# Antibody Fv design against a Pseudomonas carrier domain-containing protein

Target, a carrier domain-containing protein from Pseudomonas (possibly a single domain of it): MEDKVLRLIEEAMEADEGSLSRGQNLDWDSIAVLTFMSLADEHLGKTLAANRLNGCKTVDDVITLVTEQ

Starting Fv, numbered sequentially along each chain: VH: QVQLQQPGSELVRPGASVKLSCKASGYTFTGYFMHWVKQRPGQGLEWIGNIFPGDGDTNYNEKFKRKATLTVDTSSNTAYMELSSLTSEDSAVYFCTVGRHKYWGQGTSVTVSS VL: DVVMTQTPLSLPVSLGDQASISCRSSQSLLGRAGGNYLHWYLQKPGQSPKLLIYKASNLASGVPDRFSGSGSGTDFTLKISRVEAEDLGVYFCSQAYLGSSTFGGGTKLEIK

A model of the two together, with the target as the first chain:
């Protein structure tokens, strides 16, 4: 679910819960990316590549990446 | 306005189970993790676990994995916690909370009495 | 696991006194973005906890400015500049980082 991905991005970026929106630009570092990879495995059952996540510029990009199969 | 409504009290027998409710309003119920917290009289607060109502994903404090079961009913915006095999150690006030503990229900006082 | 230790356990005061409550964590609560994941709550008798201060030093909405929070890493302090009757109750610190939370044992602020 898209809302769940938002909550996990917020956690990984150490942002306030509910503070991010889909069109928002991501300004996240490599530690946040690795944290999100761990959260996605645990809560979404998804194994995501760091290089793909580093290429995401917006929250929407991450949602799209997570929903690909 | 975010509101979490909980019943005030439950009186139960040892060995029984009880299902506590938390009715949410004022926000998108399926979009945020909901947490449950235990407070015994005169003691501190213990985190029990959380649930994501949108998909039912649960995470538990290891101490409570065999005690508590978290569920939701998205049609009524209500979260539930079932406590099993009740003992006197389970007599406590139980809170639901959202917004990383910014918003709290008023708590349900569970009394386990022989 | 993170252990949160509050001192004192009980703090008797007269109205108008200054009050100071300490919270120490077994691990640093300083996040990579520079925020401290330490929060303070007040629980009045018969009520649920209410958020007072989030991320160590930020006052929650509607909280009077006689409350302040300070500290970083492992050592944190809540101060009340002039205690009023509505401030009496039990104060809890908590850490909430990466989904779970841990609470301190509480400090009871009460009249002498």
């Amino acid at each position: 679910m898209e809302d769940k991905v938002l909550r996990l991005i917020e956690e990984a970026m150490e942002a306030d819960e509910g503070s991010l929106s889909r069109g928002q630009n991501l300004d996240w570092d490599s530690i946040a990316v690795l944290t999100f990879m761990s959260l996605a495995d645990e809560h979404l059952g998804k194994t995501l590549a760091a290089n793909r996540l580093n290429g995401c510029k917006t929250v929407d990009d991450v949602i799209t990446l997570v929903t690909e199969q | 306005q975010v509101q979490l409504q909980q019943p005030g009290s439950e009186l139960v027998r040892p060995g029984a189970s009880v299902k506590l409710s938390c009715k949410a309003s004022g926000y998108t119920f399926t979009g945020y993790f909901m947490h449950w917290v235990k407070q015994r009289p005169g003691q501190g607060l213990e985190w029990i676990g959380n649930i994501f109502p949108g998909d039912g994903d649960t995470n538990y404090n290891e101490k409570f994995k065999r005690k508590a079961t978290l569920t939701v009913d998205t049609s009524s915006n209500t979260a539930y916690m079932e406590l099993s095999s009740l003992t006197s150690e389970d007599s406590a006030v139980y809170f639901c909370t959202v917004g990383r503990h910014k918003y709290w229900g008023q708590g349900t006082s569970v009394t386990v009495s022989s | 696991d993170v252990v949160m230790t509050q001192t004192p356990l009980s703090l008797p005061v007269s109205l108008g006194d200054q009050a100071s409550i300490s919270c120490r964590s077994s691990q640093s609560l300083l996040g990579r973005a520079g925020g401290n994941y330490l929060h303070w709550y007040l629980q009045k008798p018969g009520q649920s906890p209410k958020l007072l201060i989030y991320k160590a030093s930020n006052l929650a909405s509607g909280v009077p400015d006689r409350f302040s929070g300070s500290g970083s890493g492992t050592d944190f302090t809540l101060k009340i500049s002039r205690v009023e009757a509505e401030d009496l109750g039990v104060y809890f610190c908590s850490q909430a980082y990466l989904g779970s939370s841990t609470f301190g044992g509480g400090t009871k602020l009460e009249i002498k």

All structures and outcomes were computed, with each effect judged from a predicted interface and nothing measured in the laboratory.

1. The first candidate changed VH tyrosine 32 to proline, VH phenylalanine 52 to tyrosine and VL glycine 99 to glutamate. VH Tyr32 had rested against target Arg7 and Glu17, VH Phe52 had lain on target Asp3 and Lys4, and the VL Gly99 backbone had hydrogen-bonded to target Glu11. The predicted effect was strongly negative relative to the starting design. No reliable binding arrangement emerged, so the cause was uncertain. Proline may have distorted CDR-H1, and the new glutamate may have repelled target Glu11.

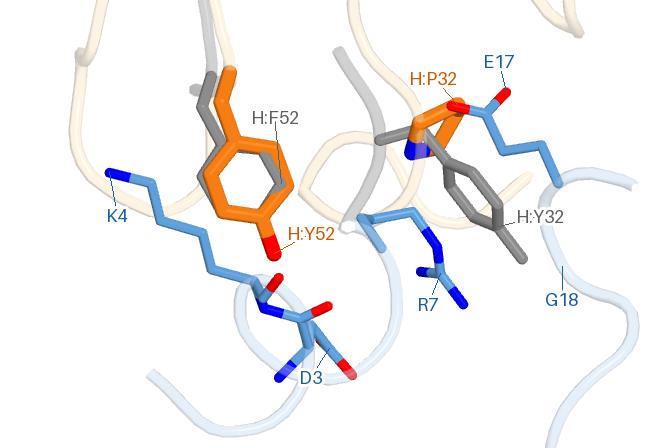
VH tyrosine 32 to proline and phenylalanine 52 to tyrosine, overlaid on the earlier pose near target Asp3, Lys4, Arg7 and Glu17, with old side chains gray, new ones orange and target residues blue. Only one of the repeated predictions is pictured each time, with dashes for its possible hydrogen bonds; the text counts only contacts that most of the models share.

2. VH arginine 100 to phenylalanine was paired with VL glycine 31 to histidine. The arginine, in CDR-H3, had formed a salt bridge with target Glu11, hydrogen-bonded to the target Ala15 backbone and leaned on target Glu17. The glycine had only grazed target Glu14. This candidate was far inferior to the start by the score. VH Phe100 touched only target Asp16, and VL His31 hydrogen-bonded to target Glu14 while VL Tyr97 lost hold of it. Removing a positive charge from such an acidic patch probably contributed.

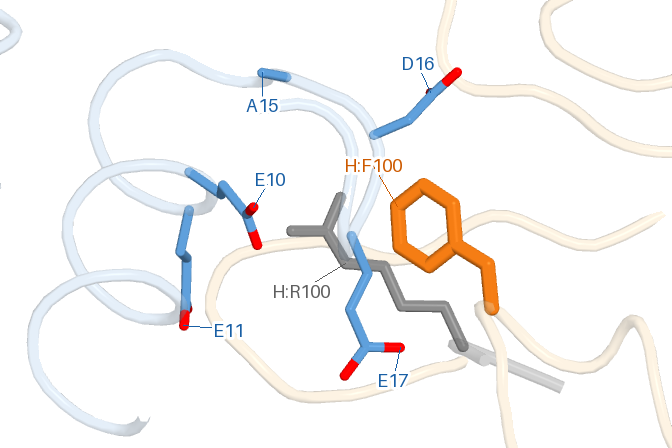
VH arginine 100 to phenylalanine, with target Glu11, Ala15, Asp16 and Glu17.

3. The edits were VH tyrosine 32 to phenylalanine, VH phenylalanine 33 to proline and VL arginine 32 to histidine. Both VH rings had contacted target Arg7, while VL Arg32 had engaged target Ala12, Glu14 and Ile31. Together the edits were predicted to impair binding severely. VH Phe32 kept the tyrosine's contacts, but VH Pro33 scarcely reached the target. VL His32 retained a backbone bond to target Glu14 and contact with Ile31, without the arginine's Glu14 salt bridge or Ala12 bond. Replacing a ring with a backbone-restricting proline was a plausible cause, though it was not isolated.

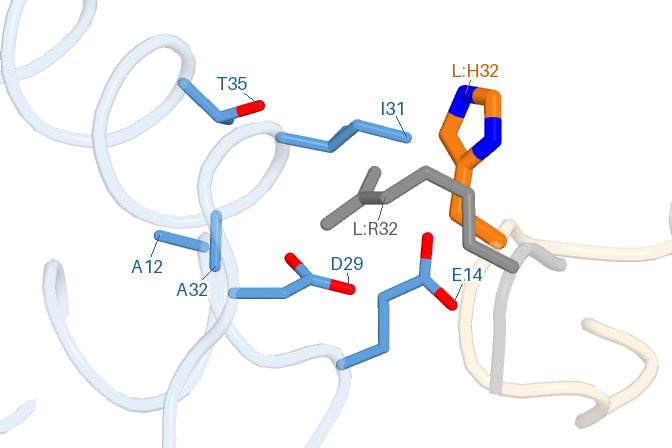
VL arginine 32 to histidine, with target Ala12, Glu14, Asp29 and Ile31.

4. This candidate combined VH tyrosine 32 to phenylalanine, VH phenylalanine 33 to leucine and VL glycine 99 to leucine. The two rings had lain against target Arg7, and the glycine backbone had bonded to target Glu11. The set was predicted to destabilize the complex. VH Phe32 again preserved its contacts, and VL Leu99 kept the backbone bond while touching target Glu11 and His43. VH Leu33, however, lost target Arg7, suggesting that a flat aromatic face suited that arginine better than a branched side chain.

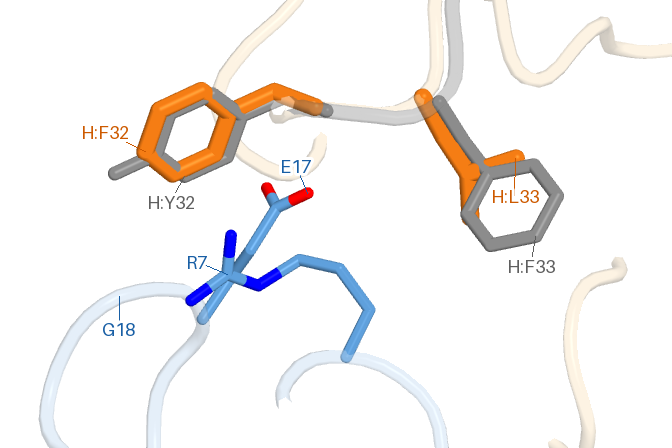
VH tyrosine 32 to phenylalanine and phenylalanine 33 to leucine, with target Arg7, Glu17 and Gly18.

5. VH glycine 31 to leucine came with VH phenylalanine 52 to arginine. The glycine backbone had hydrogen-bonded to target Arg7, and the ring had covered target Asp3 and Lys4. By the score, the result was much inferior to the start. The Fv could not be placed with confidence. An arginine beside target Lys4 and Arg7 may have been repelled, or the loop may have needed glycine's flexibility.

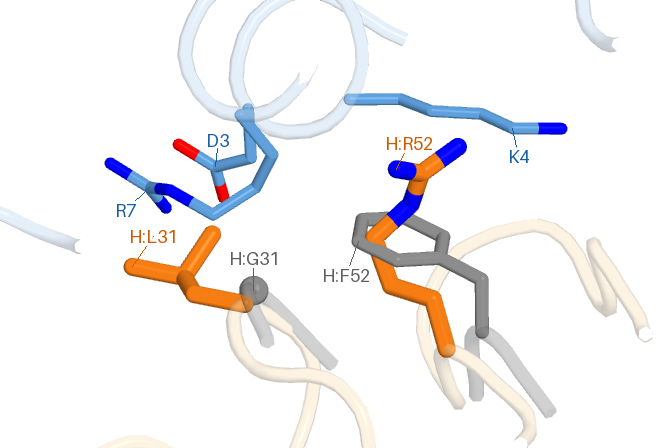
VH glycine 31 to leucine and phenylalanine 52 to arginine, overlaid on the earlier pose near target Asp3, Lys4 and Arg7.

6. The next edits were VH aspartate 55 to tyrosine, VL tyrosine 37 to arginine and VL glycine 99 to arginine. The old residues had made, respectively, a salt bridge to target Lys4, a hydrogen bond to the target Glu14 backbone and a backbone bond to target Glu11. The predicted effect was negative. VH Tyr55 reached target Met1 and Lys4, VL Arg37 paired with target Glu11, and VL Arg99 paired with target Glu42. These new contacts apparently did not repay the loss of the three original interactions. VL Tyr97 also let go of target Glu14.

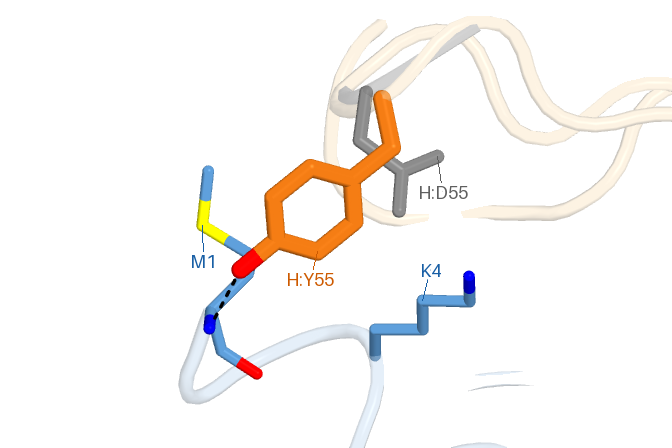
VH aspartate 55 to tyrosine, with target Met1 and Lys4.

7. VH lysine 102 to glycine and VL asparagine 36 to isoleucine altered two residues that had made no consistent contact with the target. The pair was predicted to impair binding. Neither replacement engaged the target, although VL Tyr37 lost its bond to the target Glu14 backbone. The contacts did not clearly explain the result, which may have reflected a change in loop shape.

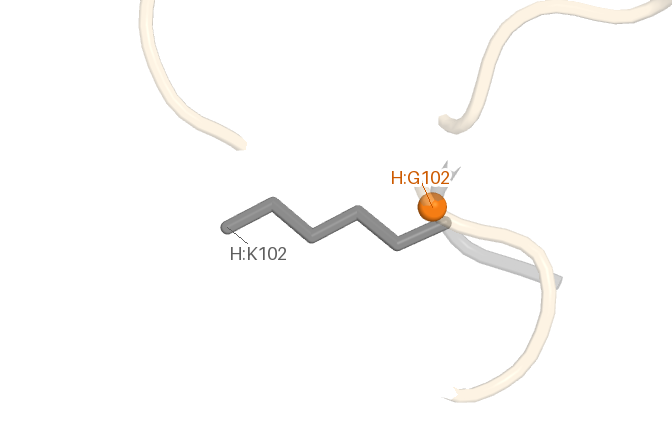
VH lysine 102 to glycine, with no target residue near enough to draw.

8. VH phenylalanine 33 to tryptophan was tried with VL alanine 33 to threonine. The phenylalanine had touched target Arg7, and the alanine had bonded to target Glu14 through its backbone. This candidate was predicted to stabilize the complex and became the best design so far, with both edits carried forward. The larger VH Trp33 ring spanned target Lys4 and Arg7. VL Thr33 kept the backbone bond and added another hydrogen bond and close contact with target Glu14. The broader ring, the hydroxyl beside a carboxylate, or both could have supplied the gain.

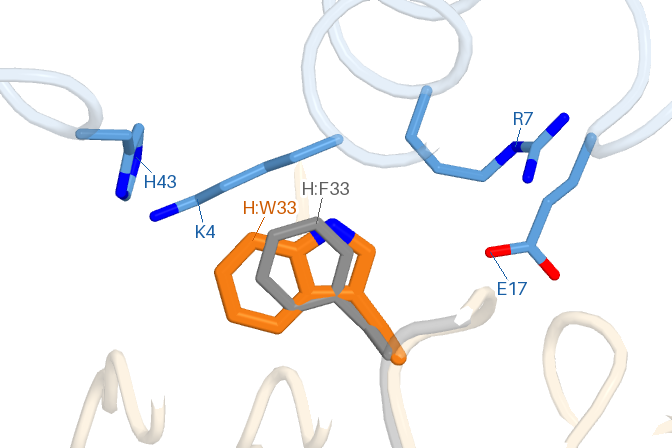
VH phenylalanine 33 to tryptophan, with target Lys4, Arg7, Glu17 and His43.

9. On that new base came VH tyrosine 32 to leucine and VH aspartate 55 to asparagine. The tyrosine had contacted target Arg7 and Glu17, and the aspartate had formed a salt bridge with target Lys4. A large negative effect was predicted, and no dependable pose was found. The likely costs were the missing ring and the neutral amide, which resembled aspartate in shape but could not balance lysine's charge.

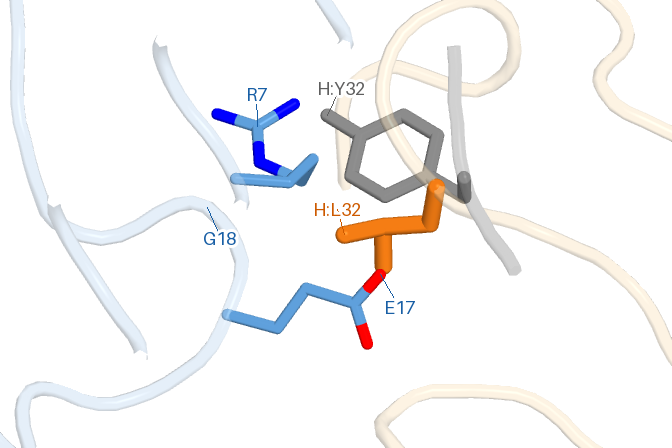
VH tyrosine 32 to leucine, with target Arg7, Glu17 and Gly18.

10. VH tyrosine 32 to glutamine was combined with VH aspartate 57 to valine. The tyrosine had sat against target Arg7 and Glu17, while the aspartate had paired with target Lys4 and hydrogen-bonded to target His43. The candidate was far inferior by the score to the best design so far. Its placement was too uncertain to read contacts from. Once again an aromatic ring and an acidic partner of target Lys4 had gone together, and either loss could have been responsible.

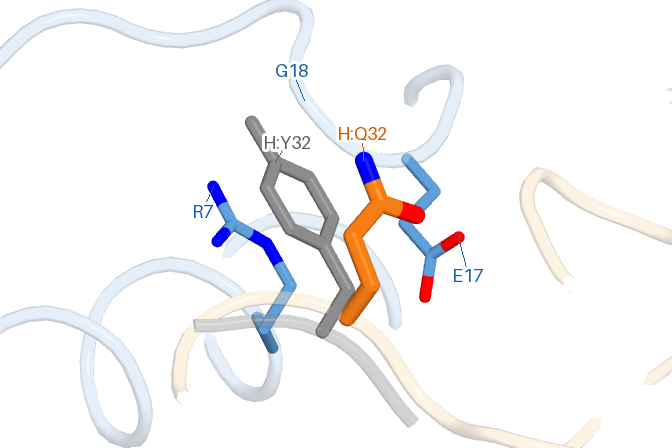
VH tyrosine 32 to glutamine, overlaid on the earlier pose near target Arg7, Glu17 and Gly18.

11. This candidate changed VH threonine 28 to asparagine and VL tyrosine 97 to leucine. The threonine had just brushed target Asp3, and the tyrosine had hydrogen-bonded to target Glu14. The predicted effect was about neutral, and neither edit was kept. VH Asn28 gained a hydrogen bond to target Asp3, whereas VL Leu97 hardly reached target Glu14. One bond may have offset the other, or neither mattered much.

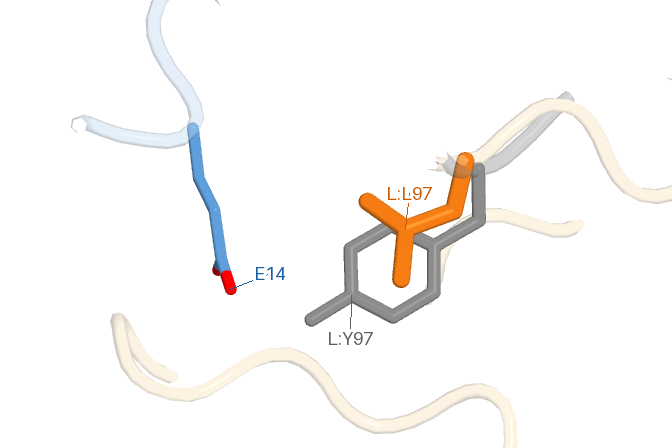
VL tyrosine 97 to leucine, with target Glu14.

12. VH phenylalanine 52 to leucine accompanied VH arginine 100 to glycine. In the best design so far, the ring had touched target Asp3, Lys4 and Arg7, and the arginine had rested on target Glu17. The edits were predicted to destabilize the complex greatly. With no trustworthy pose, possible causes included less aromatic surface, a more flexible CDR-H3 and the loss of positive charge near the target's acidic loop.

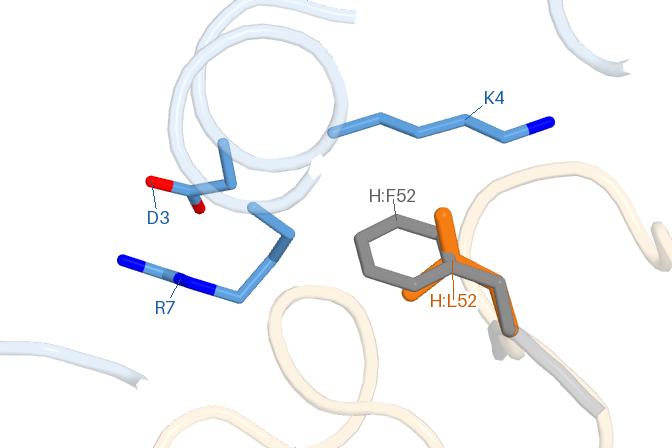
VH phenylalanine 52 to leucine, overlaid on the earlier pose near target Asp3, Lys4 and Arg7.

13. Three edits fell in CDR-L1: VL arginine 32 to histidine, glycine 35 to lysine and tyrosine 37 to leucine. The arginine had formed salt bridges with target Glu14 and Asp29, hydrogen-bonded to target Ala12 and Glu14, and touched target Ile31. The glycine had lacked a steady partner, and the tyrosine had bonded to the target Glu14 backbone. The trio was predicted to improve binding and was carried forward as the best design so far. VL His32 kept the hydrogen bonds, added one to target Asp29 and nestled against target Glu14, Ile31 and Ala32. VL Leu37 lay against target Glu14, while VL Lys35 made no lasting contact. Elsewhere, VH Gly99 bonded to target Glu17, VH Arg100 paired with target Glu11, and VL Lys55 bonded to the target Glu14 backbone. A closer overall fit seemed to outweigh the lost salt bridges, though no single edit could be credited.

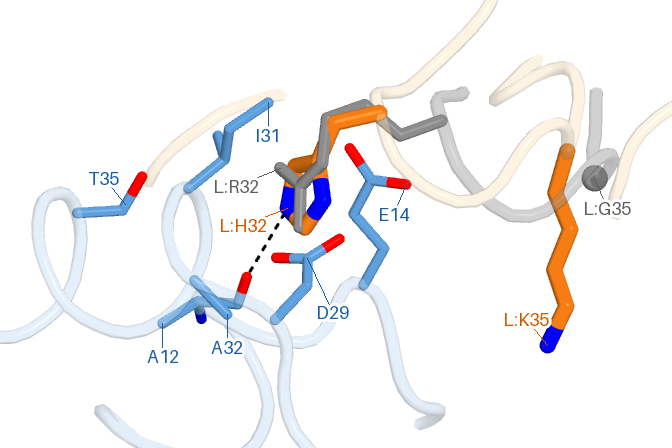
VL arginine 32 to histidine and glycine 35 to lysine, with target Ala12, Glu14, Asp29, Ile31 and Ala32.

14. The edits were VH tryptophan 33 to phenylalanine, VL histidine 32 to arginine and VL leucine 98 to isoleucine. The tryptophan had covered target Lys4 and Arg7, the histidine had linked target Ala12 and Glu14 with Asp29, Ile31 and Ala32, and the leucine had held target Glu11. This candidate was inferior by the score. VH Phe33 lost target Lys4, and VL Arg32 formed a salt bridge with target Asp29 but no longer packed against Glu14. VL Ile98 added contacts with target Arg7, Leu8 and His43, while VL Gly99 lost its backbone bond to target Glu11. The additions apparently did not compensate for the losses.

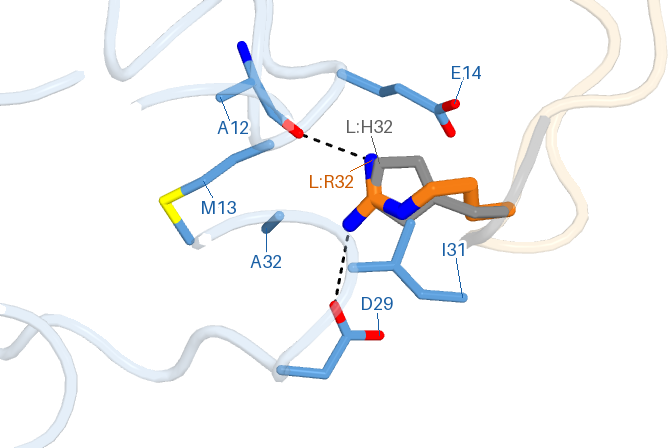
VL histidine 32 to arginine, with target Ala12, Glu14, Asp29, Ile31 and Ala32.

15. VL histidine 32 to arginine and VL leucine 98 to isoleucine were then tried with VH Trp33 retained. As before, the histidine had lain against target Glu14, Ile31 and Ala32, and the leucine against target Glu11. The predicted effect was again negative, so the VL pair alone sufficed for a decline. VL Arg32 paired with target Asp29 and VL Ile98 reached target Leu8. The likely costs were the histidine's packing on target Glu14 and the VL Gly99 bond to target Glu11, both lost once more.

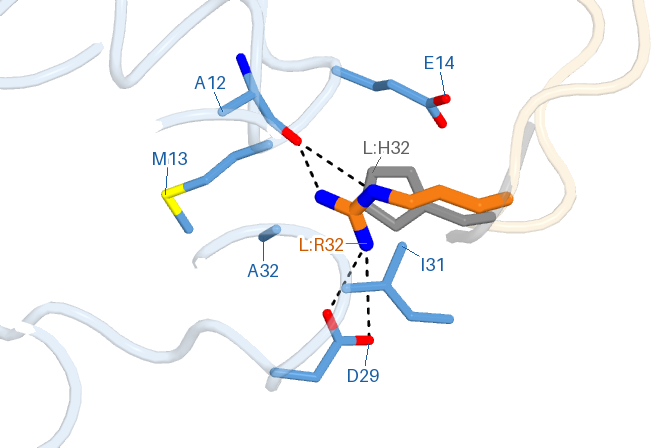
VL histidine 32 to arginine, beside target Ala12, Met13, Glu14 and Asp29.

16. VL glycine 31 to tyrosine was paired with VL histidine 32 to leucine. The glycine had only skimmed target Glu14, whereas the histidine had hydrogen-bonded to target Ala12, Glu14 and Asp29. The pair was predicted to impair binding sharply. VL Leu32 kept only the target Ile31 contact, and VL Tyr31 gained nothing. VL Thr33 lost its backbone bond to target Glu14, and VH Trp33 lost target Lys4. Leucine probably could not sustain the polar network, and the bulky tyrosine may have shifted the loop.

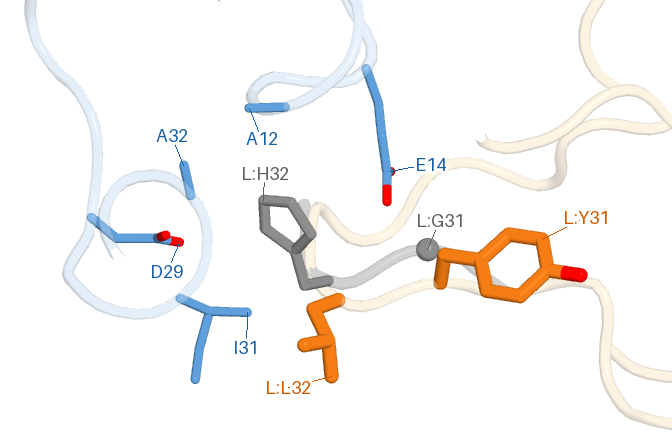
VL glycine 31 to tyrosine and histidine 32 to leucine, with target Ala12, Glu14, Asp29 and Ile31.

Candidate 13 was the best overall, far superior to the start by the score and with a confidently predicted interface. It carried VH Trp33 together with VL His32, Thr33, Lys35 and Leu37.

Final sequences: VH: QVQLQQPGSELVRPGASVKLSCKASGYTFTGYWMHWVKQRPGQGLEWIGNIFPGDGDTNYNEKFKRKATLTVDTSSNTAYMELSSLTSEDSAVYFCTVGRHKYWGQGTSVTVSS VL: DVVMTQTPLSLPVSLGDQASISCRSSQSLLGHTGKNLLHWYLQKPGQSPKLLIYKASNLASGVPDRFSGSGSGTDFTLKISRVEAEDLGVYFCSQAYLGSSTFGGGTKLEIK

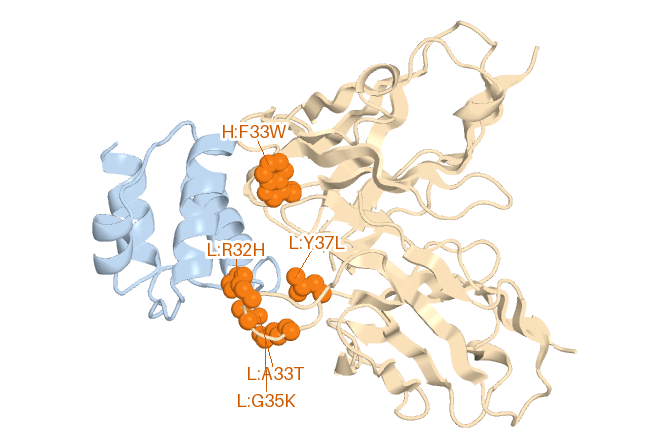
The whole final complex, with the target pale blue, the binder pale orange and side chains that differ from the start as orange spheres.

On the VH side, the predictions favored aromatic rings at positions 32, 33 and 52 against the target helix bearing Asp3, Lys4 and Arg7, with tryptophan at 33 in the best design. They also favored complementary charges: VH Asp55 and Asp57 beside target Lys4, and VH Arg100 beside target Glu11 and Glu17. On the VL side, they favored surrounding target Glu14 with compact hydrogen-bonding residues, His32 and Thr33, and the nonpolar Leu37. VL Lys55, never edited, paired with target Asp16. Backbone bonds from VH Gly31 and Gly99 and from VL Leu98 and Gly99 completed the interface.

The predictions went against candidates that put proline in CDR-H1, replaced the VH rings with nonaromatic residues, removed those VH charges or enlarged VL Gly31. Extra salt bridges did not rescue candidates that gave up existing hydrogen bonds. Because every candidate combined edits, these preferences were inferences and could depend on context: VL His32 was introduced in both a much inferior candidate and the best one.